How a nanobody meets a charged, ridged surface: worked questions on an ABM domain

The surface this nanobody covers is a mixed one: helical turns rich in acidic and basic side chains, a greasy patch beside them, and a short strand with its neighboring loop along one edge. It belongs to an ABM domain-containing protein from Burkholderiales, and a good partner has to satisfy the charges and the greasy patch together. Everything said here about structure and binding is inferred by computation; none of it has been observed in an experiment.

The target's sequence is: MIRVIYRWRVDPERAEEFAAAWREVTRHIQQACPDARGSVLLKSQLDAHVYLAVARWDSIDAWRDSREAEDLVPAPLVERMRAAAGGPASYEIFDELPDWAPH

The starting nanobody's sequence is: QVQLQESGGGLVQAGGSLRLSCAASGHTFYLDAMGWFRQAPGKEREFVGAISNYKGTTSYADSVKDRFTISRDNAKNTVYLEMNNLKPEDTAVYYCAALATPFLSRSKPENYDYWGQGTQVTVSS

Predicted starting complex, target first:
């Protein structure tokens, strides 16, 4: 299991537009990719410009393969999301470590 | 936070060959694709070709498809444009570009987030 953490700096005046576009893009990915195990969009409590998406995937290869699929997400939705965000996400990919919490 | 540096441009006679290089630095691992574009005087910037970051899938404009080849050296973090059988019509400033966002067309310059400064290619008859 991996986590992909995306980060945007979004103009607060365009935040609702960004979040709506993000939801549509994410819905297409979830419907098309059984190896995509959910994603959540988060807004920073400290900086109103900062948004994170935390996605879970079965593997890095599954995530990489989805990026090569040309018909996975309609390009106009992705264009709308990037325009509302004012640019591309930065992101980092992590291996999910074993649960170390009690229980 | 990607920097691109082209090299290898110059003057060449028609029918000749030239190889352009694009050295990439910064946060390059997560890019979707690298592309080559060109702009002749008085014309709009046009797509030449692209290579995907993960599988190395290449695509080309119809006008260059049988003459130009894009390749990648991952150890040097460098993309190449090998241009063969050059024609005067190929004279232009050539730009390397990087696309960060997946699911976008790799042939549209407006989808690319990072650009090099360009290198001049001049093909004499």
């Amino acid at each position: 299991m991996i986590r992909v953490i995306y980060r945007w700096r979004v103009d607060p005046e365009r935040a609702e537009e960004f979040a709506a576009a993000w939801r549509e893009v994410t819905r297409h990915i979830q419907q098309a990719c059984p190896d995509a195990r959910g994603s959540v969009l988060l807004k920073s409590q400290l900086d109103a410009h900062v948004y994170l998406a935390v996605a879970r995937w079965d593997s890095i290869d599954a995530w990489r393969d989805s990026r090569e699929a040309e018909d996975l997400v309609p390009a106009p939705l992705v264009e709308r999301m990037r325009a509302a965000a004012g640019g591309p996400a930065s992101y980092e990919i992590f291996d999910e470590l074993p649960d170390w919490a009690p229980h | 936070q990607v920097q691109l540096q082209e090299s290898g441009g110059g003057l060449v006679q028609a029918g000749g060959s030239l190889r352009l290089s694009c050295a990439a630095s910064g946060h390059t691992f997560y890019l979707d694709a690298m592309g080559w574009f060109r702009q002749a005087p008085g014309k709009e910037r046009e797509f030449v070709g692209a290579i995907s970051n993960y599988k190395g899938t290449t695509s080309y404009a119809d006008s260059v498809k049988d003459r130009f080849t894009i390749s990648r050296d991952n150890a040097k973090n460098t993309v190449y444009l090998e241009m063969n059988n050059l024609k005067p019509e190929d004279t232009a400033v050539y730009y390397c570009a990087a696309l960060a966002t997946p699911f976008l067309s790799r042939s549209k310059p407006e989808n690319y987030d990072y650009w090099g400064q360009g290198t001049q290619v001049t093909v004499s008859s």

Residues are numbered sequentially along each chain, so nanobody numbers may differ from standard antibody schemes. In the starting model, CDR2 reaches the acidic side of the site: Ser52 hydrogen-bonds to target Glu68, and Lys55 forms a salt bridge with target Asp65. CDR3 covers the middle. Its Phe103 and Leu104 lie on the greasy patch around target Leu72, Val73 and Val78, while Arg106 pairs with target Glu68 and Asp113 with target Arg82. CDR1 lies along target Tyr91. Each trial changes the template, meaning the best design so far, and a changed design replaces it only if it is predicted to do better.

The first trial is F103Y, in the middle of CDR3. Phe103 rests against target Arg67, Leu72, Val73 and Val78. What might a hydroxyl group on this ring do in a largely greasy spot?

The mutant is expected to be a stronger binder, and it becomes the template. Tyr103 still lies on Leu72 and Val73, now also touches target Ile29, and hydrogen-bonds to target Ser66. Keeping the aromatic ring while adding a polar partner may help, but contacts elsewhere shift too, so the hydroxyl's share is uncertain.

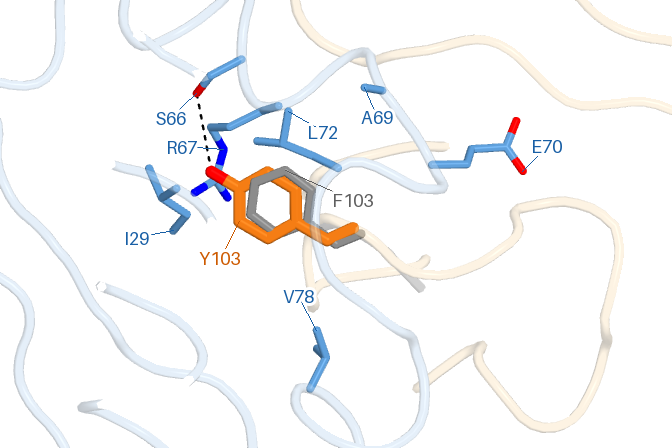
F103Y in close-up, with the old side chain in gray, the new one in orange and target residues, including Ile29, Ser66 and Leu72, in blue. Dashes in these pictures mark polar contacts in a single prediction; the text counts only contacts that most of the models share.

Next comes S105A, also in CDR3. Ser105 sits at the margin of the interface, only just reaching target Glu70. Does its hydroxyl matter?

Predicted binding is essentially unchanged, and the template stays. Ala105 has the same slight contact with Glu70, which suggests that the serine hydroxyl contributes little here.

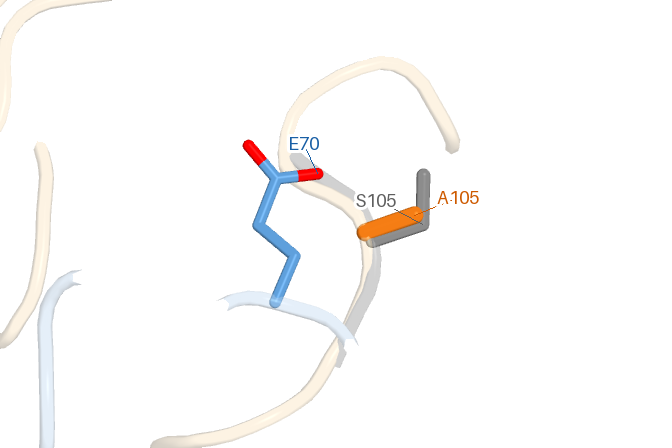
S105A in close-up, with target Glu70.

Now consider Y54F in CDR2. In the template, Tyr54 lies against target Arg64. What follows if the ring stays but its hydroxyl goes?

The mutant is expected to be a stronger binder and is carried forward. Phe54 now touches target Trp63 and Arg67 as well as Arg64. A plausible reason is that a fully nonpolar ring suits the neighboring tryptophan better.

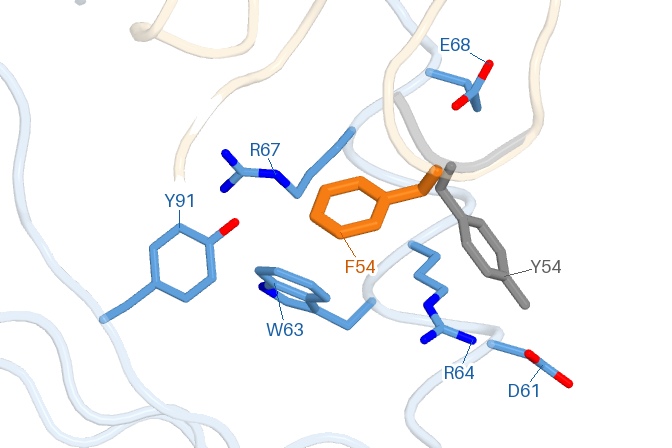
Y54F in close-up, with target Trp63, Arg64 and Arg67 among the residues drawn.

Close by in CDR2, Ser52 hydrogen-bonds to target Glu68. The mutation S52T keeps the hydroxyl and adds a methyl group. Is there use for the extra bulk?

There seems to be: predicted binding is improved, and Thr52 enters the template. It keeps the hydrogen bond to Glu68 and also rests against that residue. The added methyl probably fills a little more space without giving up the polar contact.

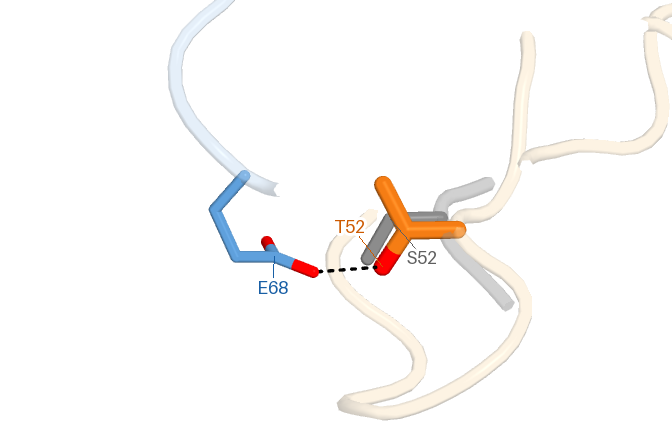
S52T in close-up, with target Glu68.

The next trial makes changes in all three CDRs at once, Y30L/T57M/P102R. Tyr30 lies on target Ser90 and Tyr91, Thr57 hydrogen-bonds to target Glu68, and Pro102 rests on target Arg67. Can the design absorb the three together?

It is expected to be a much weaker binder, so the template is kept. Leu30 holds its place on Ser90 and Tyr91, but Met57 loses the hydrogen bond to Glu68. Arg102 gains a hydrogen bond to target Tyr6 while still lying against Arg67, and Arg106 gives up hydrogen bonds to Arg67 and Glu70. Placing one arginine against another may be part of the cost, but the trial cannot say which mutation is to blame.

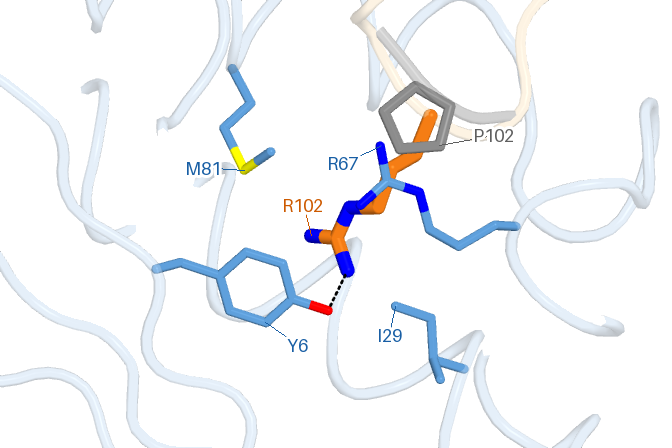
P102R in close-up, with target Tyr6 and Arg67 among the residues drawn.

What if position 103 goes back to its original residue, now in the improved template? Y103F removes the hydroxyl that hydrogen-bonds to target Ser66, from a ring that also touches target Ile29, Leu72 and Val73.

Predicted binding is about the same, and the template keeps Tyr103. Phe103 stays on Ile29, Leu72 and Val73 without the bond to Ser66. The shared aromatic ring therefore appears to matter more than the hydroxyl, at least in this context.

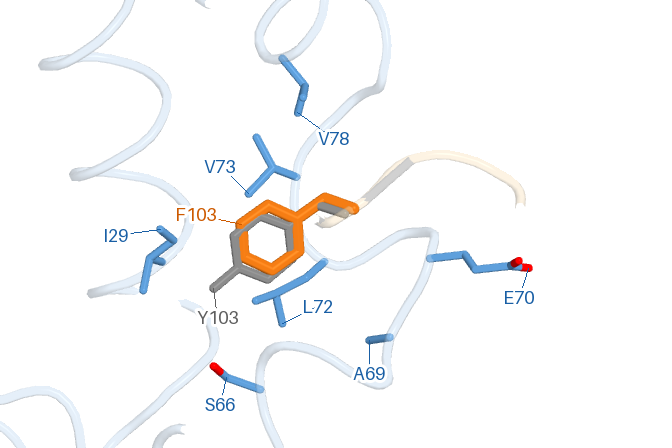
Y103F in close-up, with target Ile29, Ser66, Leu72 and Val73 among the residues drawn.

Toward the end of CDR3, Asp113 forms a salt bridge with target Arg82. What does D113V, which swaps the acid for a greasy side chain, do to that pairing?

Predicted binding is reduced, and the mutation is dropped. Val113 makes only marginal contact with Arg82. Thr101 picks up a hydrogen bond to the same arginine, but this evidently does not compensate. Losing a negative charge opposite a positive one is the likeliest reason.

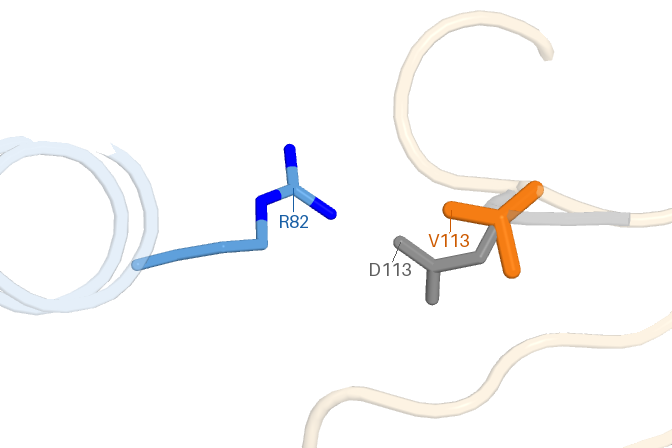
D113V in close-up, with target Arg82.

Another triple follows: Y30F/L104D/E110H. Tyr30 lies on target Ser90 and Tyr91, Leu104 covers target Ala75 and Val78, and Glu110 sits at the fringe near target Arg82. Could new polar contacts repay the loss of a greasy one?

Not according to the model, which expects a much weaker binder; the template stands. Asp104 does form a salt bridge with Arg82, and His110 hydrogen-bonds to target Glu79, but Asp104 no longer touches Ala75, and Phe30 no longer touches Ser90. A charged group on a greasy patch is a reasonable suspect, though the three mutations cannot be separated.

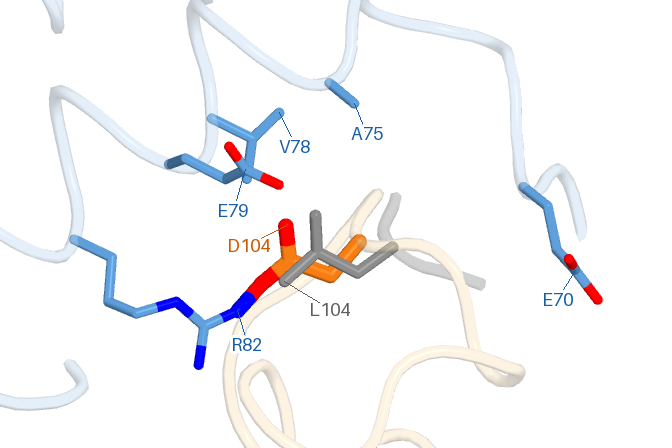
L104D in close-up, with target Ala75, Val78 and Arg82 among the residues drawn.

Taken alone, how does position 30 respond to a smaller, more polar ring? The trial is Y30H, replacing the tyrosine that lies on target Ser90 and Tyr91.

Predicted binding barely moves, so the template is retained. His30 rests on the same two residues and adds a hydrogen bond to the backbone of Tyr91. The extra polar contact brings no visible benefit, and the contacts do not show why.

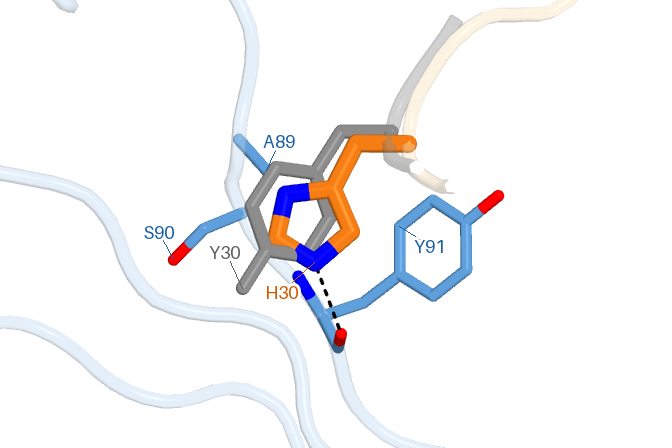
Y30H in close-up, with target Ala89, Ser90 and Tyr91.

Also in CDR1, Asp32 just reaches target Arg67. D32N removes its negative charge while keeping a similar size. Is that charge needed?

The two designs are predicted to bind about equally well, and Asp32 remains. Asn32 hydrogen-bonds to the backbone of Arg67, while around target Glu68 some hydrogen bonds appear and others vanish. These exchanges may roughly cancel.

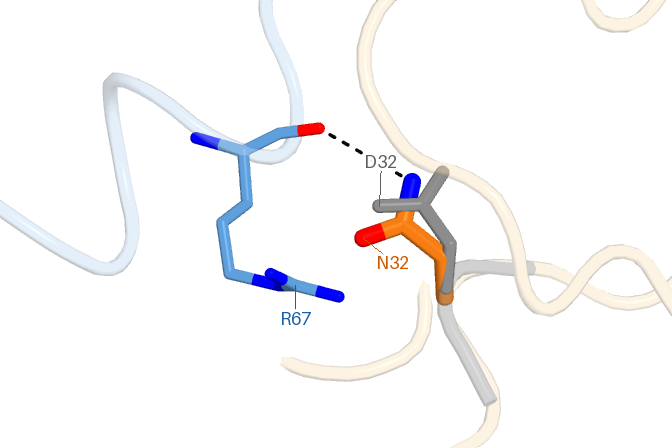
D32N in close-up, with target Arg67.

Arg106 in CDR3 is busy: it forms a salt bridge with target Glu70 and its side chain hydrogen-bonds to the backbone of target Arg67 and Glu68. R106K preserves the positive charge. Is charge enough?

Apparently not, since the mutant is expected to be a weaker binder and is set aside. Lys106 keeps the salt bridge to Glu70 but loses the hydrogen bonds to Arg67 and Glu68. Lysine has fewer groups for hydrogen bonding than arginine, which probably explains the drop.

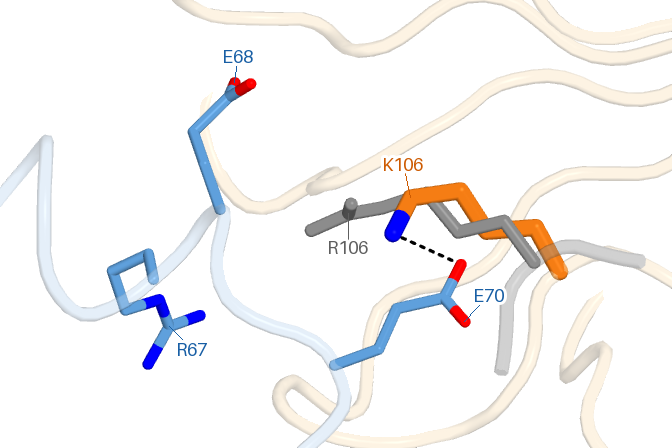
R106K in close-up, with target Arg67, Glu68 and Glu70.

The following trial combines F29H/N53R/S105K. Phe29 hydrogen-bonds to target Tyr91 through its backbone, Asn53 has no steady contact with the target, and Ser105 only skims target Glu70. What can changes at such lightly engaged positions achieve?

Predicted binding is improved, and all three mutations join the template. His29 keeps the backbone hydrogen bond, Arg53 comes just within reach of Tyr91, and Lys105 now lies against Glu70. A positive side chain beside an acidic one is a sensible source of gain, but the trial does not isolate it from the other two.

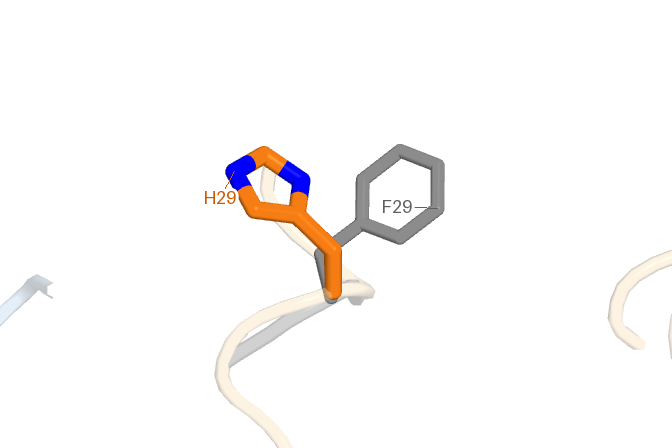
F29H in close-up, where no target residue is near enough to be drawn.

With that template in place, does position 30 need a ring at all? Y30N replaces the tyrosine on target Ser90 and Tyr91 with a short polar side chain.

Predicted binding is again about the same, and Tyr30 stays. Asn30 still touches both residues and hydrogen-bonds to the backbone of Tyr91, while His29 loses its own backbone bond there. One contact may simply stand in for the other.

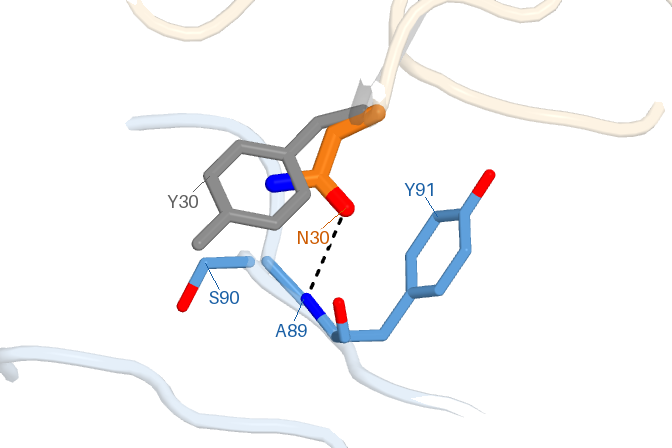
Y30N in close-up, with target Ala89, Ser90 and Tyr91.

Glu110 sits near target Arg82 with only slight contact. Would E110N, which removes a negative charge near a positive one, be felt?

No real change is predicted, and the template is untouched. Asn110 is just as peripheral. The charge is probably too loosely engaged to count for much.

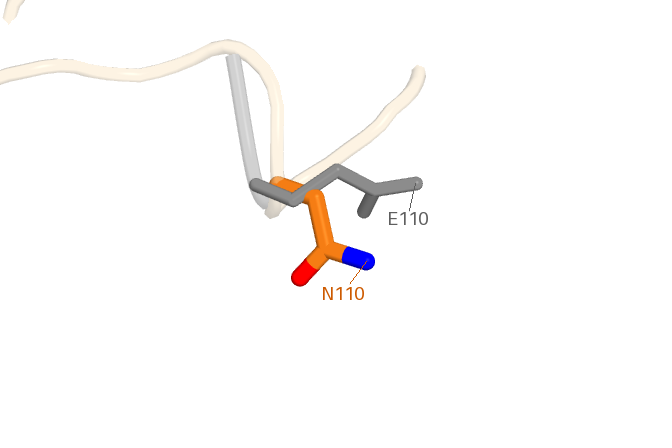
E110N in close-up, where no target residue is near enough to be drawn.

Thr57 in CDR2 hydrogen-bonds to target Glu68. T57R offers that acid a long, positively charged partner instead. Is this a better match?

The prediction is a tie, so Thr57 is kept. Arg57 hardly engages Glu68 and the threonine's hydrogen bond is gone, although the backbones of Phe54 and Lys55 now bond to Glu68. Opposite charge alone does not secure a contact, and the new backbone bonds may cover the loss.

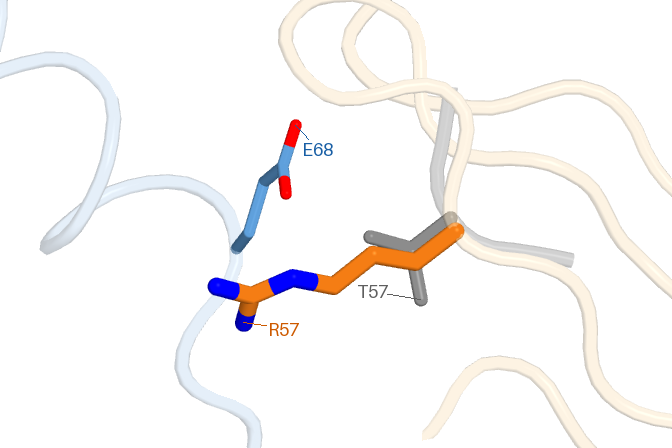
T57R in close-up, with target Glu68.

Leu31 in CDR1 has no steady contact with the target. Can L31F, with its larger aromatic side chain, create one?

Scarcely: predicted binding is unchanged, and the template holds. Phe31 only brushes target Tyr91, and so slight a contact would not be expected to add much.

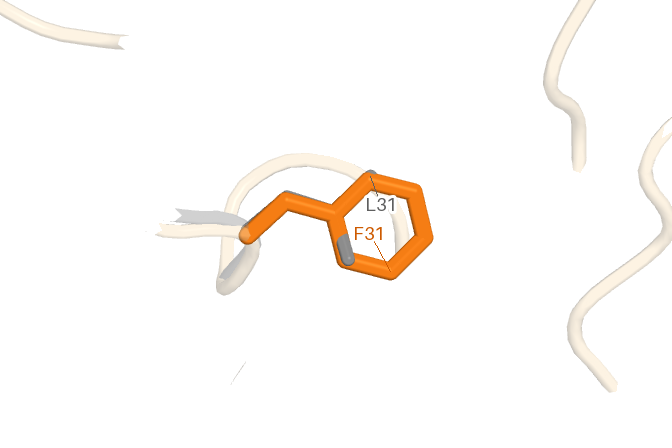
L31F in close-up, where no target residue is near enough to be drawn.

Back in CDR2, Thr52 both hydrogen-bonds to target Glu68 and rests against it. T52D exchanges its hydroxyl and methyl for an acid. How does Glu68 receive it?

Badly, on this prediction: the mutant is expected to be a much weaker binder, and it is rejected. Asp52 still lies against Glu68, but as a like charge, and Thr57 and Arg106 lose their hydrogen bonds to that residue. Repulsion between two acids is the likely cause, and new backbone bonds from Phe54 and Lys55 do not make up for it.

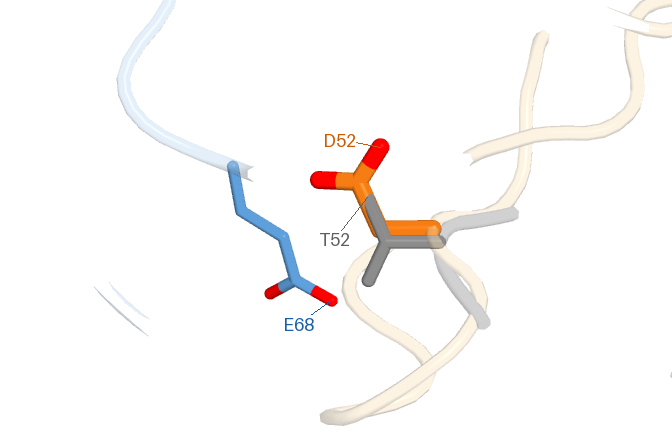
T52D in close-up, with target Glu68.

Ala100, in CDR3, rests on target Pro88. Does A100T, slightly larger and more polar, improve the fit?

It is expected to be a weaker binder, so Ala100 remains in the template. Thr100 still lies on Pro88, while neighboring Thr101 loses its hydrogen bond to target Arg82. That loss may contribute, but the contacts do not fully explain the result.

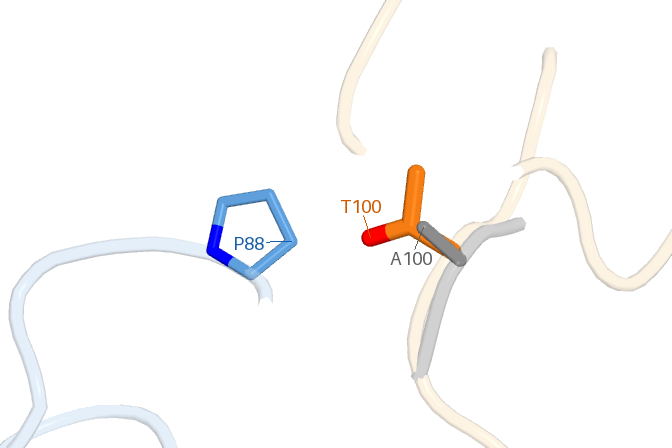
A100T in close-up, with target Pro88.

The overall best is therefore the template formed by F29H/N53R/S105K on top of F103Y, Y54F and S52T. It is predicted to bind far better than the starting design, and its modelled interface is a confident one. Its sequence is: QVQLQESGGGLVQAGGSLRLSCAASGHTHYLDAMGWFRQAPGKEREFVGAITRFKGTTSYADSVKDRFTISRDNAKNTVYLEMNNLKPEDTAVYYCAALATPYLKRSKPENYDYWGQGTQVTVSS

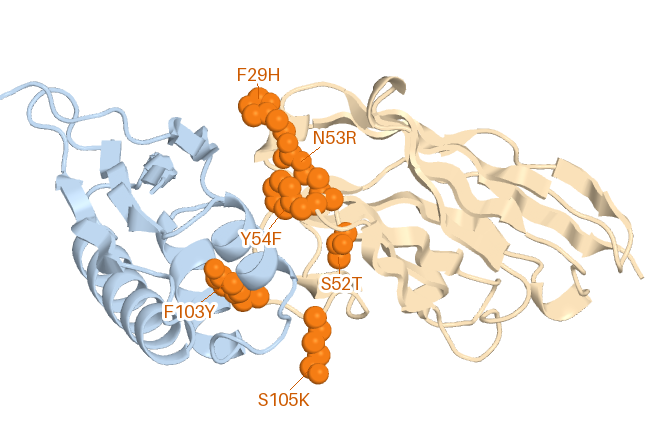
The whole final complex, with the target in pale blue, the nanobody in pale orange and the side chains that differ from the start as orange spheres.

What, then, does this target want from a binder? The predictions favor matching each part of the surface in kind. Near target Glu68, position 52 wants a small side chain with a hydroxyl, threonine over serine, and never an acid. Position 54 favors a nonpolar aromatic ring beside target Trp63 and Arg64. Position 103 suits an aromatic ring over Ile29, Leu72 and Val73; tyrosine is a sound choice, but the value of its hydroxyl is unsettled.

Charge matters most where it is firmly engaged. Position 106 favors arginine over lysine, and position 113 favors aspartate facing target Arg82. Lysine at 105, beside target Glu70, is promising but was tested only in company, whereas alanine there changed nothing. Position 100 is best left as alanine.

Some lessons stay tentative. An acid at 104, on the greasy patch, and an arginine at 102, against target Arg67, are best avoided, though each appeared only within a poor triple. Positions 30, 31, 32, 57 and 110 each accepted at least one single mutation with little predicted effect, so they offer room for change more than a route to stronger predicted binding. A new hydrogen bond is no guarantee of a gain: what it replaces, and what surrounds it, count as well.